# Editing a minibinder against a Streptomyces KOW domain-containing protein

Target, the KOW domain-containing protein or possibly one domain of it: MVGLITAGAVDAHLPLLTRTIQQRHRQVREKDAQRAMAAVPLGARVRINRTAVPQYLRGTTGTVTGFTGRKVEILLDRSHGRCGSCLVRVGPLSVDVLDPG

Starting binder, 93 residues: SLEELLKEIIKQAKSEAKGVSKKTVKKAKKIIKDDASEEDLEEALSSLPENFSAFYDLAYNVAEYLADDEDLENTYYIANIALAEILIEKLNQ

Computed backbone of the complex, before any changes:
């Protein structure tokens, strides 16, 4: 389907295809986020991955201290100059659980 | 064209949103400019002809970051608008 859009073959159908893709992506991401949240244990050692917004958090590590709304609360191992504290909140799809050492 | 696709994304997001404040779009744009990488923006743009995935993923992650104070569903559509507007500007440079 997407390849037809890039070829211009379905320009007359663009509004329906865009709406459908936009709506389905949101629904799938919400379900995936829900599953990812359930898979992150309290107290887990984690790394914030390359998908995170804001980007300065990417690659940092910490410990899960809680869950707020749709986000994972993480106490970072080190403070950053851009954050006023070591406690940050990130979406569960941006959090990777680390293996114990 | 990619610009026409981006304009359609904006149109559909405005249609789906319950409200689109200029202030919230501006906040989303600031987050994208300050807190997403140039690589994120290039990936988002390059995905649109094929599968849209990187565009919508970035918009969702921006909305997740912004939505501490707001409804994630509505903020997702606002982030779509903000990201599409930024990418249109990029195409026209």
């Amino acid at each position: 389907m997407v390849g037809l859009i890039t070829a211009g073959a379905v320009d007359a159908h663009l509004p329906l295809l865009t709406r459908t893709i936009q709506q389905r992506h949101r629904q799938v991401r919400e379900k995936d986020a829900q599953r990812a949240m359930a898979a992150v244990p309290l107290g887990a050692r984690v790394r914030i991955n390359r998908t995170a917004v804001p980007q300065y958090l990417r690659g940092t590590t910490g410990t899960v201290t809680g869950f707020t709304g749709r986000k994972v609360e993480i106490l970072l191992d080190r403070s950053h100059g851009r954050c006023g504290s070591c406690l940050v909140r990130v979406g569960p799809l941006s959090v990777d659980v680390l293996d114990p050492g | 064209s990619l610009e026409e696709l981006l304009k359609e994304i904006i149109k559909q997001a405005k249609s789906e949103a319950k409200g689109v404040s200029k202030k919230t779009v501006k906040k989303a744009k600031k987050i994208i400019k300050d807190d997403a990488s140039e690589e994120d923006l290039e990936e988002a743009l390059s995905s649109l002809p094929e599968n849209f995935s990187a565009f919508y993923d970035l918009a969702y992650n921006v909305a997740e970051y912004l939505a501490d104070d707001e409804d994630l569903e509505n903020t997702y559509y606002i982030a779509n608008i903000a990201l599409a507007e930024i990418l249109i500007e990029k195409l026209n440079q």

The site has two parts. A target helix presents Leu14, Thr18, Ile21, Gln22 and His25, along with the positively charged Arg19, Arg26 and Arg29. Beside it, a loop-rich target surface offers a small hydrophobic patch, Val53 and Pro54, and the basic residues Arg58, Arg70 and Lys71. Binder helix 1 lies against the target helix, helices 2 and 3 reach the loops, and helices 4 and 5 touch both.

All structures and outcomes here are computed, not measured, with each effect judged by comparing predicted interfaces. Each design is made from the best one so far, the incumbent. Residues belong to the binder unless marked as the target's.

## The target's loops and the ends of the site

The first design has tyrosine in place of Gln12, leucine in place of Pro49 and tryptophan in place of Glu64. The modelled interface deteriorates. Trp64 keeps the backbone hydrogen bond to target Lys71 and spreads over target Arg70, Gly91 and Pro92, but removes a negative charge from a basic neighbourhood. Tyr12 gives up the hydrogen bond to target Arg19, which also loses its salt bridge with binder Glu16. Position 49 has no lasting contact either way. The polar losses may outweigh the added packing.

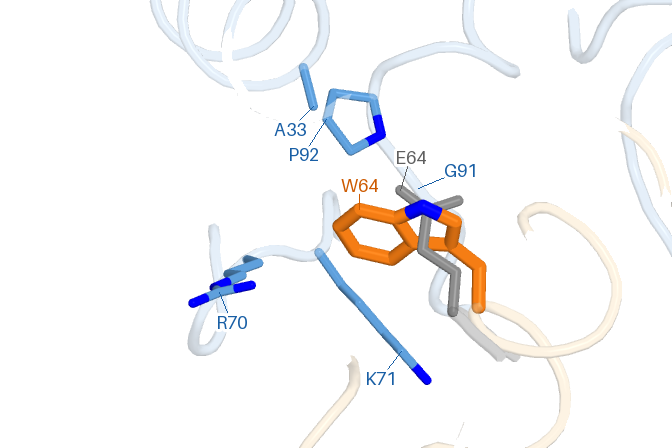
Tryptophan (orange) in place of Glu64 (gray), with target Arg70, Lys71, Gly91 and Pro92 in blue. Each close-up shows one of several predicted models, with close polar atoms joined by dashes; some don't hold up in repeat predictions, and the text doesn't count them.

Tyrosine in place of Asp34 and methionine in place of Asp35 leave predicted binding about the same. Tyr34, on helix 2, finds no steady partner. Met35 loses the salt bridge to target Arg82 but still rests on target Pro54 and keeps the main-chain hydrogen bond with target Gln55, so that bridge appears dispensable.

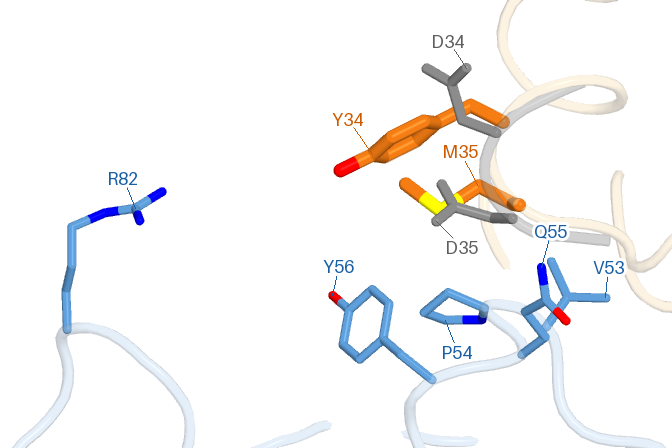
Methionine in place of Asp35 and tyrosine in place of Asp34, with target Pro54, Gln55 and Arg82.

With lysine in place of Asp40, tryptophan in place of Asn61 and serine in place of Tyr65, the design is expected to be a much weaker binder. Lys40 forfeits the salt bridge to target Arg58. Trp61 leans on target Thr51 but loses asparagine's hydrogen bonds to that residue's backbone and to target Arg29. Ser65 seems too small to cover target Val53 and Pro54. Any of these losses could contribute.

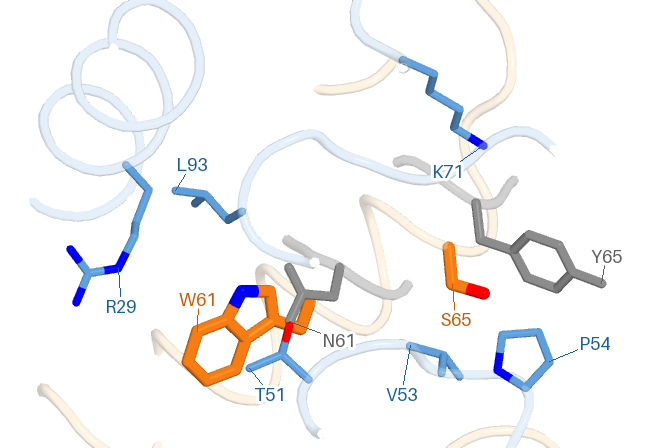
Tryptophan in place of Asn61 and serine in place of Tyr65, with target Arg29, Thr51, Val53 and Pro54.

Tyrosine in place of Leu5, paired with threonine in place of Asp40, makes little difference to the modelled interface. Tyr5 settles against target Leu14, which leucine only grazes, while Thr40 drops the bridge to target Arg58. Either that bridge matters little or the new packing offsets its loss.

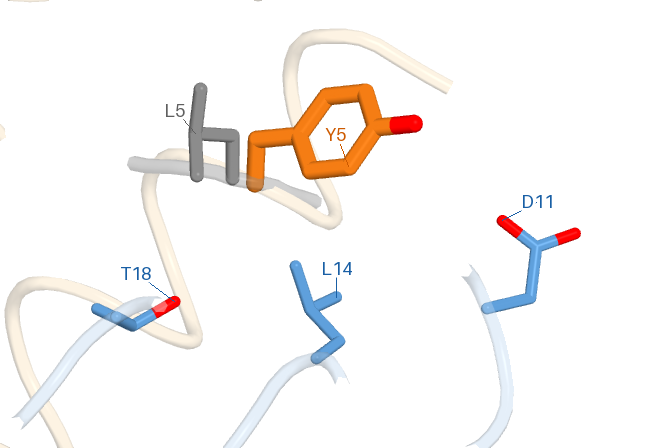
Tyrosine in place of Leu5, with target Asp11, Leu14 and Thr18.

Tryptophan in place of Asn61 returns, now with isoleucine in place of Tyr65, and the pair is predicted to impair binding severely. No reliable bound arrangement emerges, so the new contacts cannot be read. With Asp40 intact this time, the result points to Asn61, Tyr65 or both as supports on helix 4.

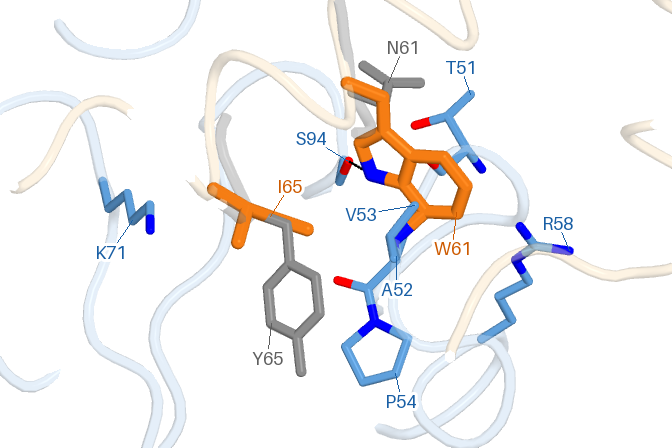
Tryptophan in place of Asn61 and isoleucine in place of Tyr65, with target Thr51, Val53, Pro54 and Lys71.

Next come glutamine in place of Glu4, leucine in place of Asp35 and methionine in place of Tyr60. The modelled interface improves, and this design becomes the incumbent. Gln4 removes a negative charge close to target Asp11. Leu35 trades the bridge to target Arg82 for nonpolar contact with target Val53 as well as Pro54, keeping its main-chain bond. Met60 lies along target Arg26 and Arg29, and Asn61 and Val62 also meet target Val53. Less repulsion and better coverage of the hydrophobic patch are plausible reasons, though no edit is isolated.

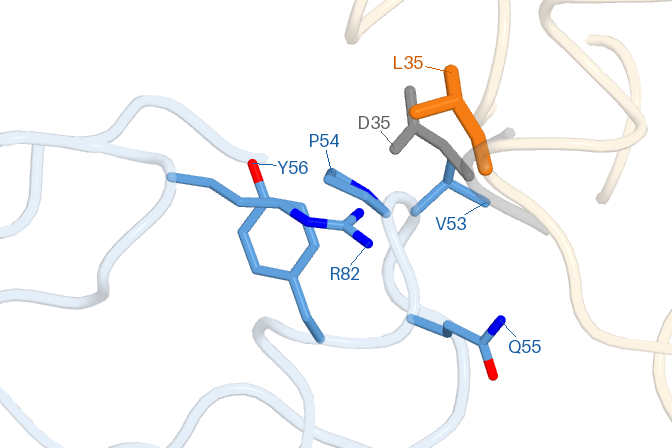
Leucine in place of Asp35, with target Val53, Pro54, Gln55 and Arg82.

## Along the target helix

Tyrosine in place of Gln12 and serine in place of Phe52 leave the design level with the incumbent in predicted binding. Tyr12 exchanges hydrogen bonds to the backbone of target Pro15 and Arg19 for contact with target Gln22, while Ser52 largely withdraws from target Ile21. Neither original side chain looks essential, although gains and losses may cancel.

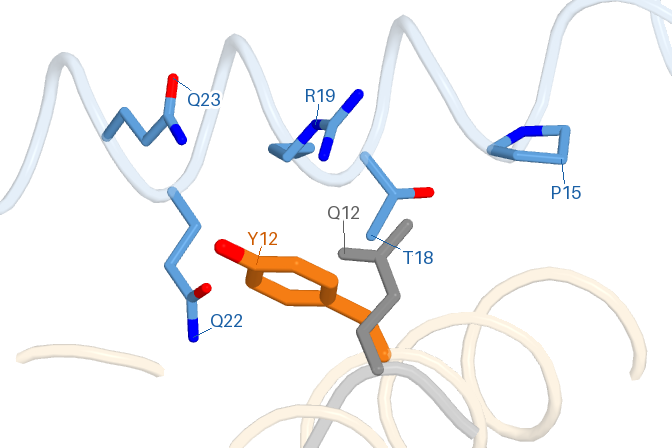
Tyrosine in place of Gln12, with target Pro15, Thr18, Arg19 and Gln22.

With aspartate in place of Tyr56 and asparagine in place of Leu72, the modelled interface deteriorates sharply. Asp56 still sits against target Gln22 and His25 and even hydrogen-bonds to them, while Tyr76 loses its own bond to target Gln22. Position 72 gives up only a faint contact with target Arg70. The broad ring at 56 may provide coverage that a small charged group, costly to strip of water, cannot.

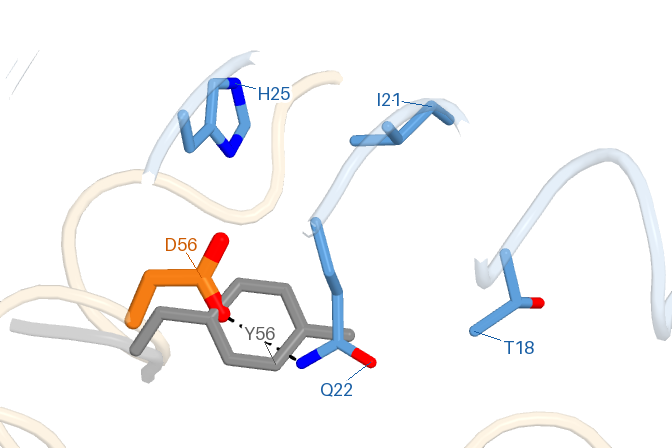
Aspartate in place of Tyr56, with target Ile21, Gln22 and His25.

Arginine in place of Tyr65 and leucine in place of Tyr76 give what is expected to be a far weaker binder. In the incumbent, Tyr65 covers target Pro54, and Tyr76 bonds to target Gln22 while lying on target Arg26. The edited binder cannot be placed with confidence. Losing the rings, or adding positive charge near a basic surface, are possible causes only.

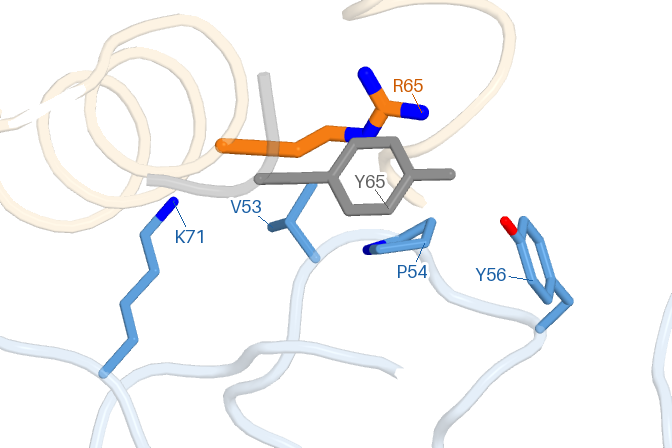
Arginine in place of Tyr65, with target Val53, Pro54 and Lys71.

Threonine in place of Ser53, arginine in place of Tyr56 and phenylalanine in place of Tyr65, all on helix 4, are predicted to impair binding greatly. The contacts explain little: each edited position keeps its partners, though Met60 slips off target Arg26. Since Phe65 retains a ring and Thr53 remains marginal, one suspect is the positive charge of Arg56 facing an arginine-rich helix.

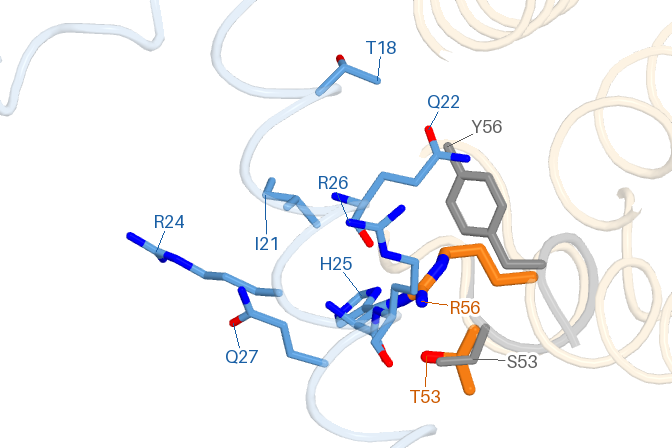
Arginine in place of Tyr56 and threonine in place of Ser53, with target Gln22, Arg24, His25 and Arg26.

A design with aspartate in place of Glu73 and phenylalanine in place of Tyr76 is expected to be a stronger binder, and both helix 5 edits carry forward. Asp73 keeps the salt bridge to target Arg26 and adds one to target Arg70, linking the two parts of the site. Phe76 lacks the hydroxyl and loses the bond to target Gln22, but stays on target Arg26. Asp69 also gains a hydrogen bond to target Thr68. The shorter acid may sit better between the arginines, though its share cannot be separated from that of Phe76.

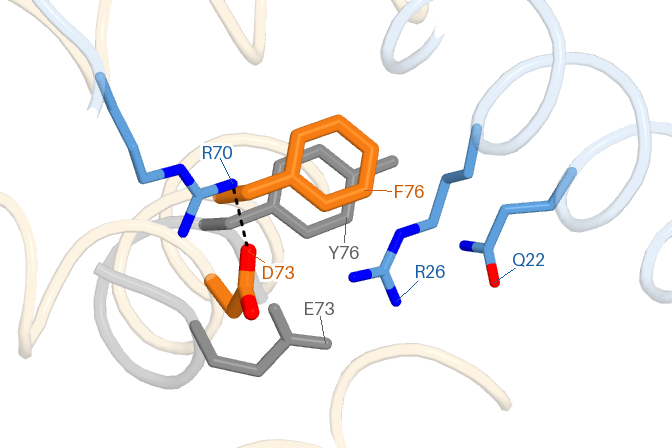
Phenylalanine in place of Tyr76 and aspartate in place of Glu73, with target Gln22, Arg26 and Arg70.

## The target's basic side chains

Glutamine in place of Glu43, glutamine in place of Pro49 and leucine in place of Asp68 are predicted to impair binding. Neutral Gln43 cannot keep the salt bridge to target Arg50. Positions 49 and 68 are peripheral to begin with, although neighbouring Asp69 loses its bond to target Thr68. Removing acids that face a positive surface is a likely cost.

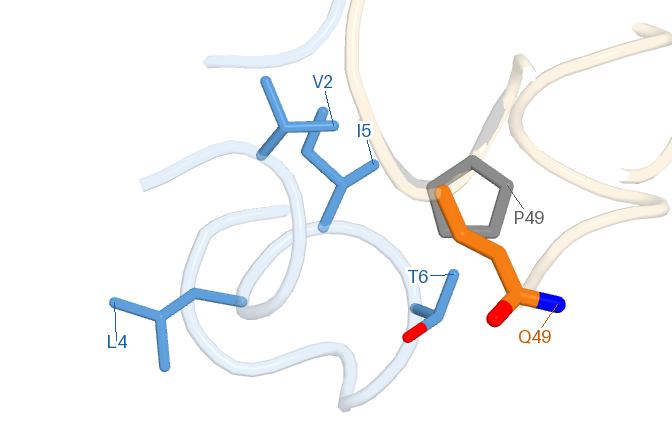
Glutamine in place of Pro49, with target Val2, Leu4, Ile5 and Thr6.

The next design has serine in place of Asn61 and proline in place of Leu72, and its modelled interface deteriorates markedly. Ser61 still bonds to target Arg29 but no longer to the backbone of target Thr51, and Val62 leaves target Val53. Pro72 keeps contact with target Arg70, yet proline lacks a backbone amide hydrogen and may disturb helix 5. New bridges from Asp68 and Asp69 to target Arg89 do not make up the difference.

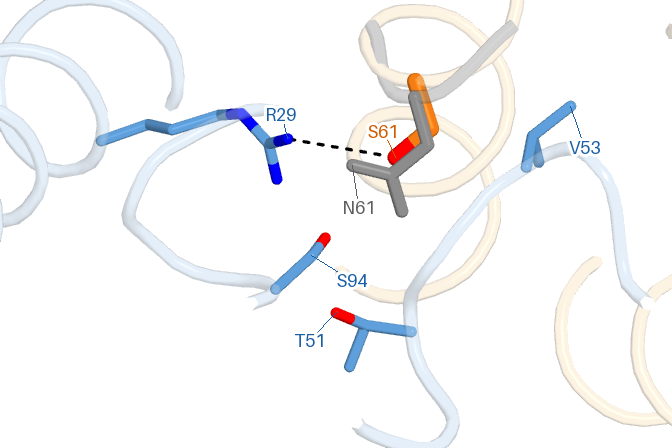
Serine in place of Asn61, with target Arg29, Thr51 and Val53.

With phenylalanine in place of Glu50, aspartate in place of Glu64 and glutamate in place of Asp73, a much weaker binder is expected. Phe50 only brushes target Leu4, where glutamate lies against it. Asp64 keeps a bridge to target Arg29 but falls short of target Gly91. Glu73 holds target Arg26 and lets go of target Arg70, while Asp69 loses contacts with the same loop. The acid swaps preserve charge, which suggests that side-chain length matters here.

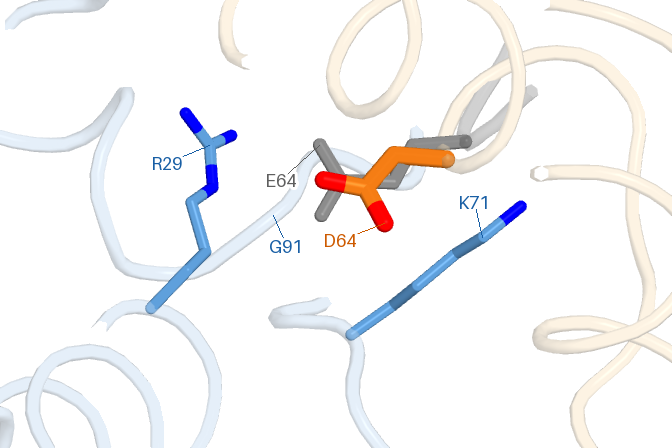
Aspartate in place of Glu64, with target Arg29, Lys71 and Gly91.

## Around target Ile21, Gln22 and Pro54

Leucine in place of Ser37 and glutamate in place of Tyr56 are predicted to impair binding heavily. Leu37, in a loop, moves onto target Val53 and Gln55, while Leu35 loses its main-chain bond to the latter. Glu56 stays against target Gln22 and His25 and bonds to the glutamine. Again a charged residue at 56 accompanies a large decline, though the disturbance around Leu35 may share the blame.

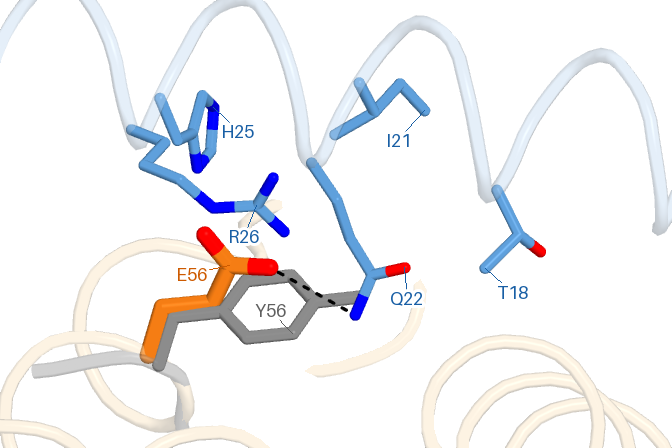
Glutamate in place of Tyr56, with target Ile21, Gln22, His25 and Arg26.

With phenylalanine in place of Gln12 and serine in place of Glu50, the modelled interface holds steady. Phe12 lies on target Arg19 and Gln22, as tyrosine does, and makes none of glutamine's bonds to the target backbone. Ser50 releases target Leu4. Position 12 appears to accept either hydrogen bonding or aromatic packing.

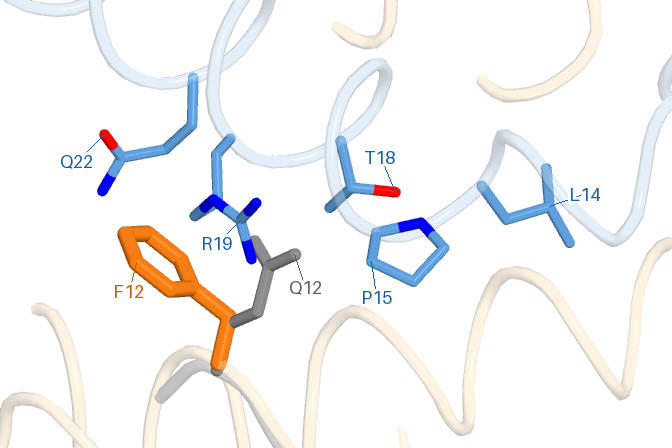
Phenylalanine in place of Gln12, with target Pro15, Thr18, Arg19 and Gln22.

Helix 5 now takes leucine in place of Asp69, leucine in place of Phe76 and isoleucine in place of Asn80. The modelled interface deteriorates greatly. Leu69 loses aspartate's hydrogen bonds to target Thr68 and the backbone of target Gly69 and Arg70, which a hydrocarbon side chain cannot supply. Leu76 scarcely reaches target Arg26, and position 80 stays marginal. The lost loop bonds and the lost ring are both plausible causes.

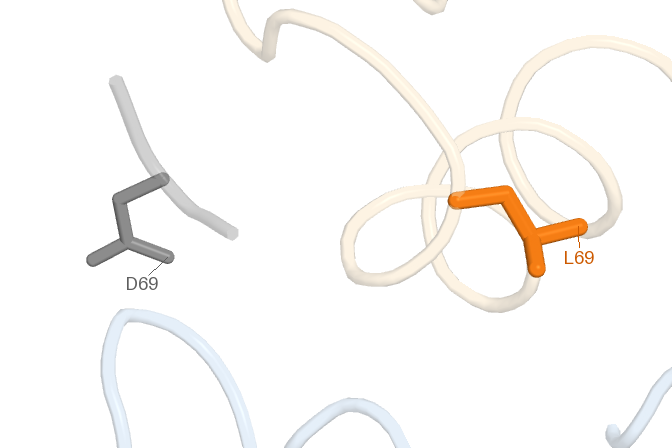
Leucine in place of Asp69, with the old binder laid onto the new pose and no target residue near enough to draw.

Glutamate in place of Pro49 and tyrosine in place of Phe52 are predicted to improve binding, and the design becomes the incumbent. The contacts do not show why. Glu49 has no steady partner, and Tyr52 stays on target Ile21 while losing target Ile5. Replacing a proline in helix 3, or adding negative charge opposite a basic target, might help indirectly.

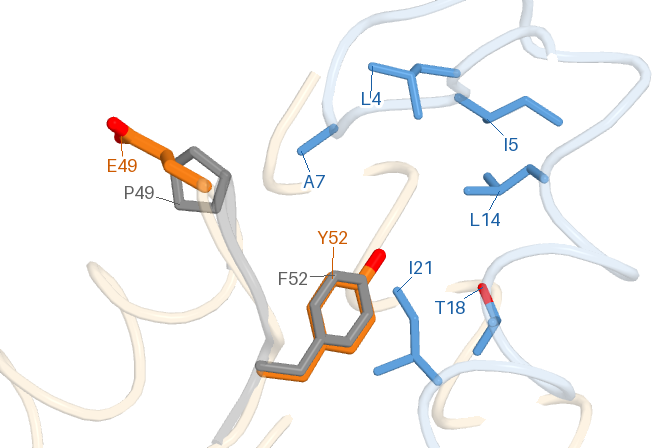
Tyrosine in place of Phe52 and glutamate in place of Pro49, with target Leu4, Ile5, Thr18 and Ile21.

Lysine in place of Leu35 and glutamate in place of Asp57 yield a design expected to bind far more weakly. Lys35 keeps its contacts with target Pro54 and Gln55 but loses the target's Tyr56, and brings positive charge to a basic region. Glu57, only a methylene longer than aspartate, loses both the hydrogen bond to target His25 and the salt bridge to target Arg29. This suggests a tight geometric requirement at 57, though the lysine may also contribute.

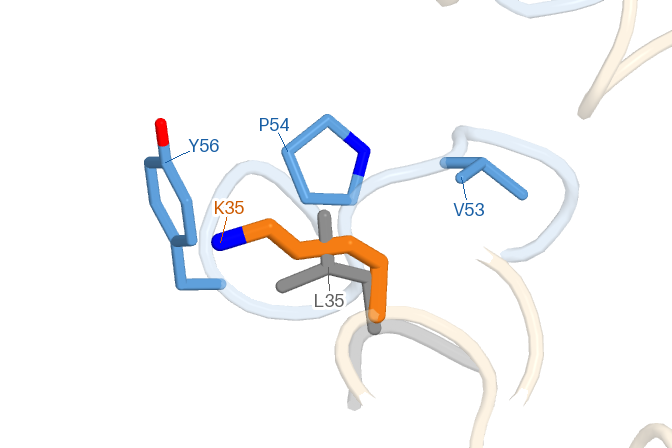
Lysine in place of Leu35, with target Val53, Pro54 and Tyr56.

## The whole interface

The best design is the one that adds Glu49 and Tyr52 to the earlier Gln4, Leu35, Met60, Asp73 and Phe76. Its interface is confidently predicted, and it is expected to be a much stronger binder than the starting design.

Final binder: SLEQLLKEIIKQAKSEAKGVSKKTVKKAKKIIKDLASEEDLEEALSSLEENYSAFYDLAMNVAEYLADDEDLDNTFYIANIALAEILIEKLNQ

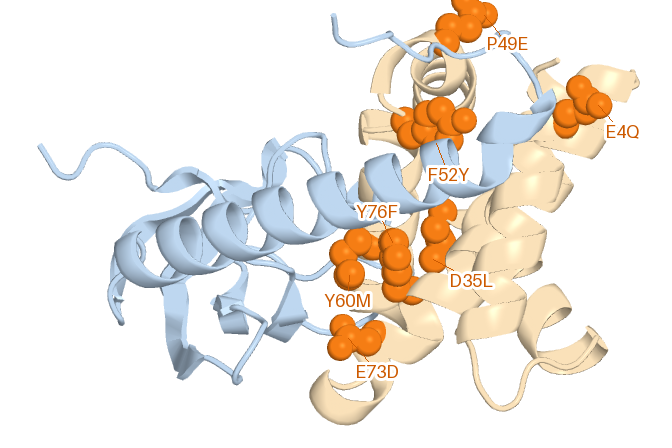
The final complex, with the target pale blue, the binder pale orange and side chains that differ from the start as orange spheres.

The predictions favor a binder that meets this basic target with well-placed acids and covers its exposed nonpolar patch. Because every design combines edits, the preferences at single positions remain inferences.

Helix 4 appears to carry the centre. It does best with tyrosine at 56 against target Gln22 and His25, aspartate at 57 for target His25 and Arg29, and asparagine at 61 linking target Arg29 and Thr51. Glutamate at 64 also pairs with target Arg29, while tyrosine at 65 and leucine at 35 cover the area around target Pro54. On helix 5, the favored residues are aspartate at 69 for the target's Thr68 to Arg70 loop, aspartate at 73 between target Arg26 and Arg70, and an aromatic ring at 76. Toward the edges, the favored designs keep an acid at 43 facing target Arg50 and a neutral residue at 4 near target Asp11, while positions 5, 12, 34 and 52 look more tolerant.

The predictions argue against charge at 56, lysine at 35, replacing Asn61, removing the rings at 65 or 76, and proline at 72. They also caution against treating aspartate and glutamate as interchangeable at 57, 64 and 73, where reach seems to matter along with charge.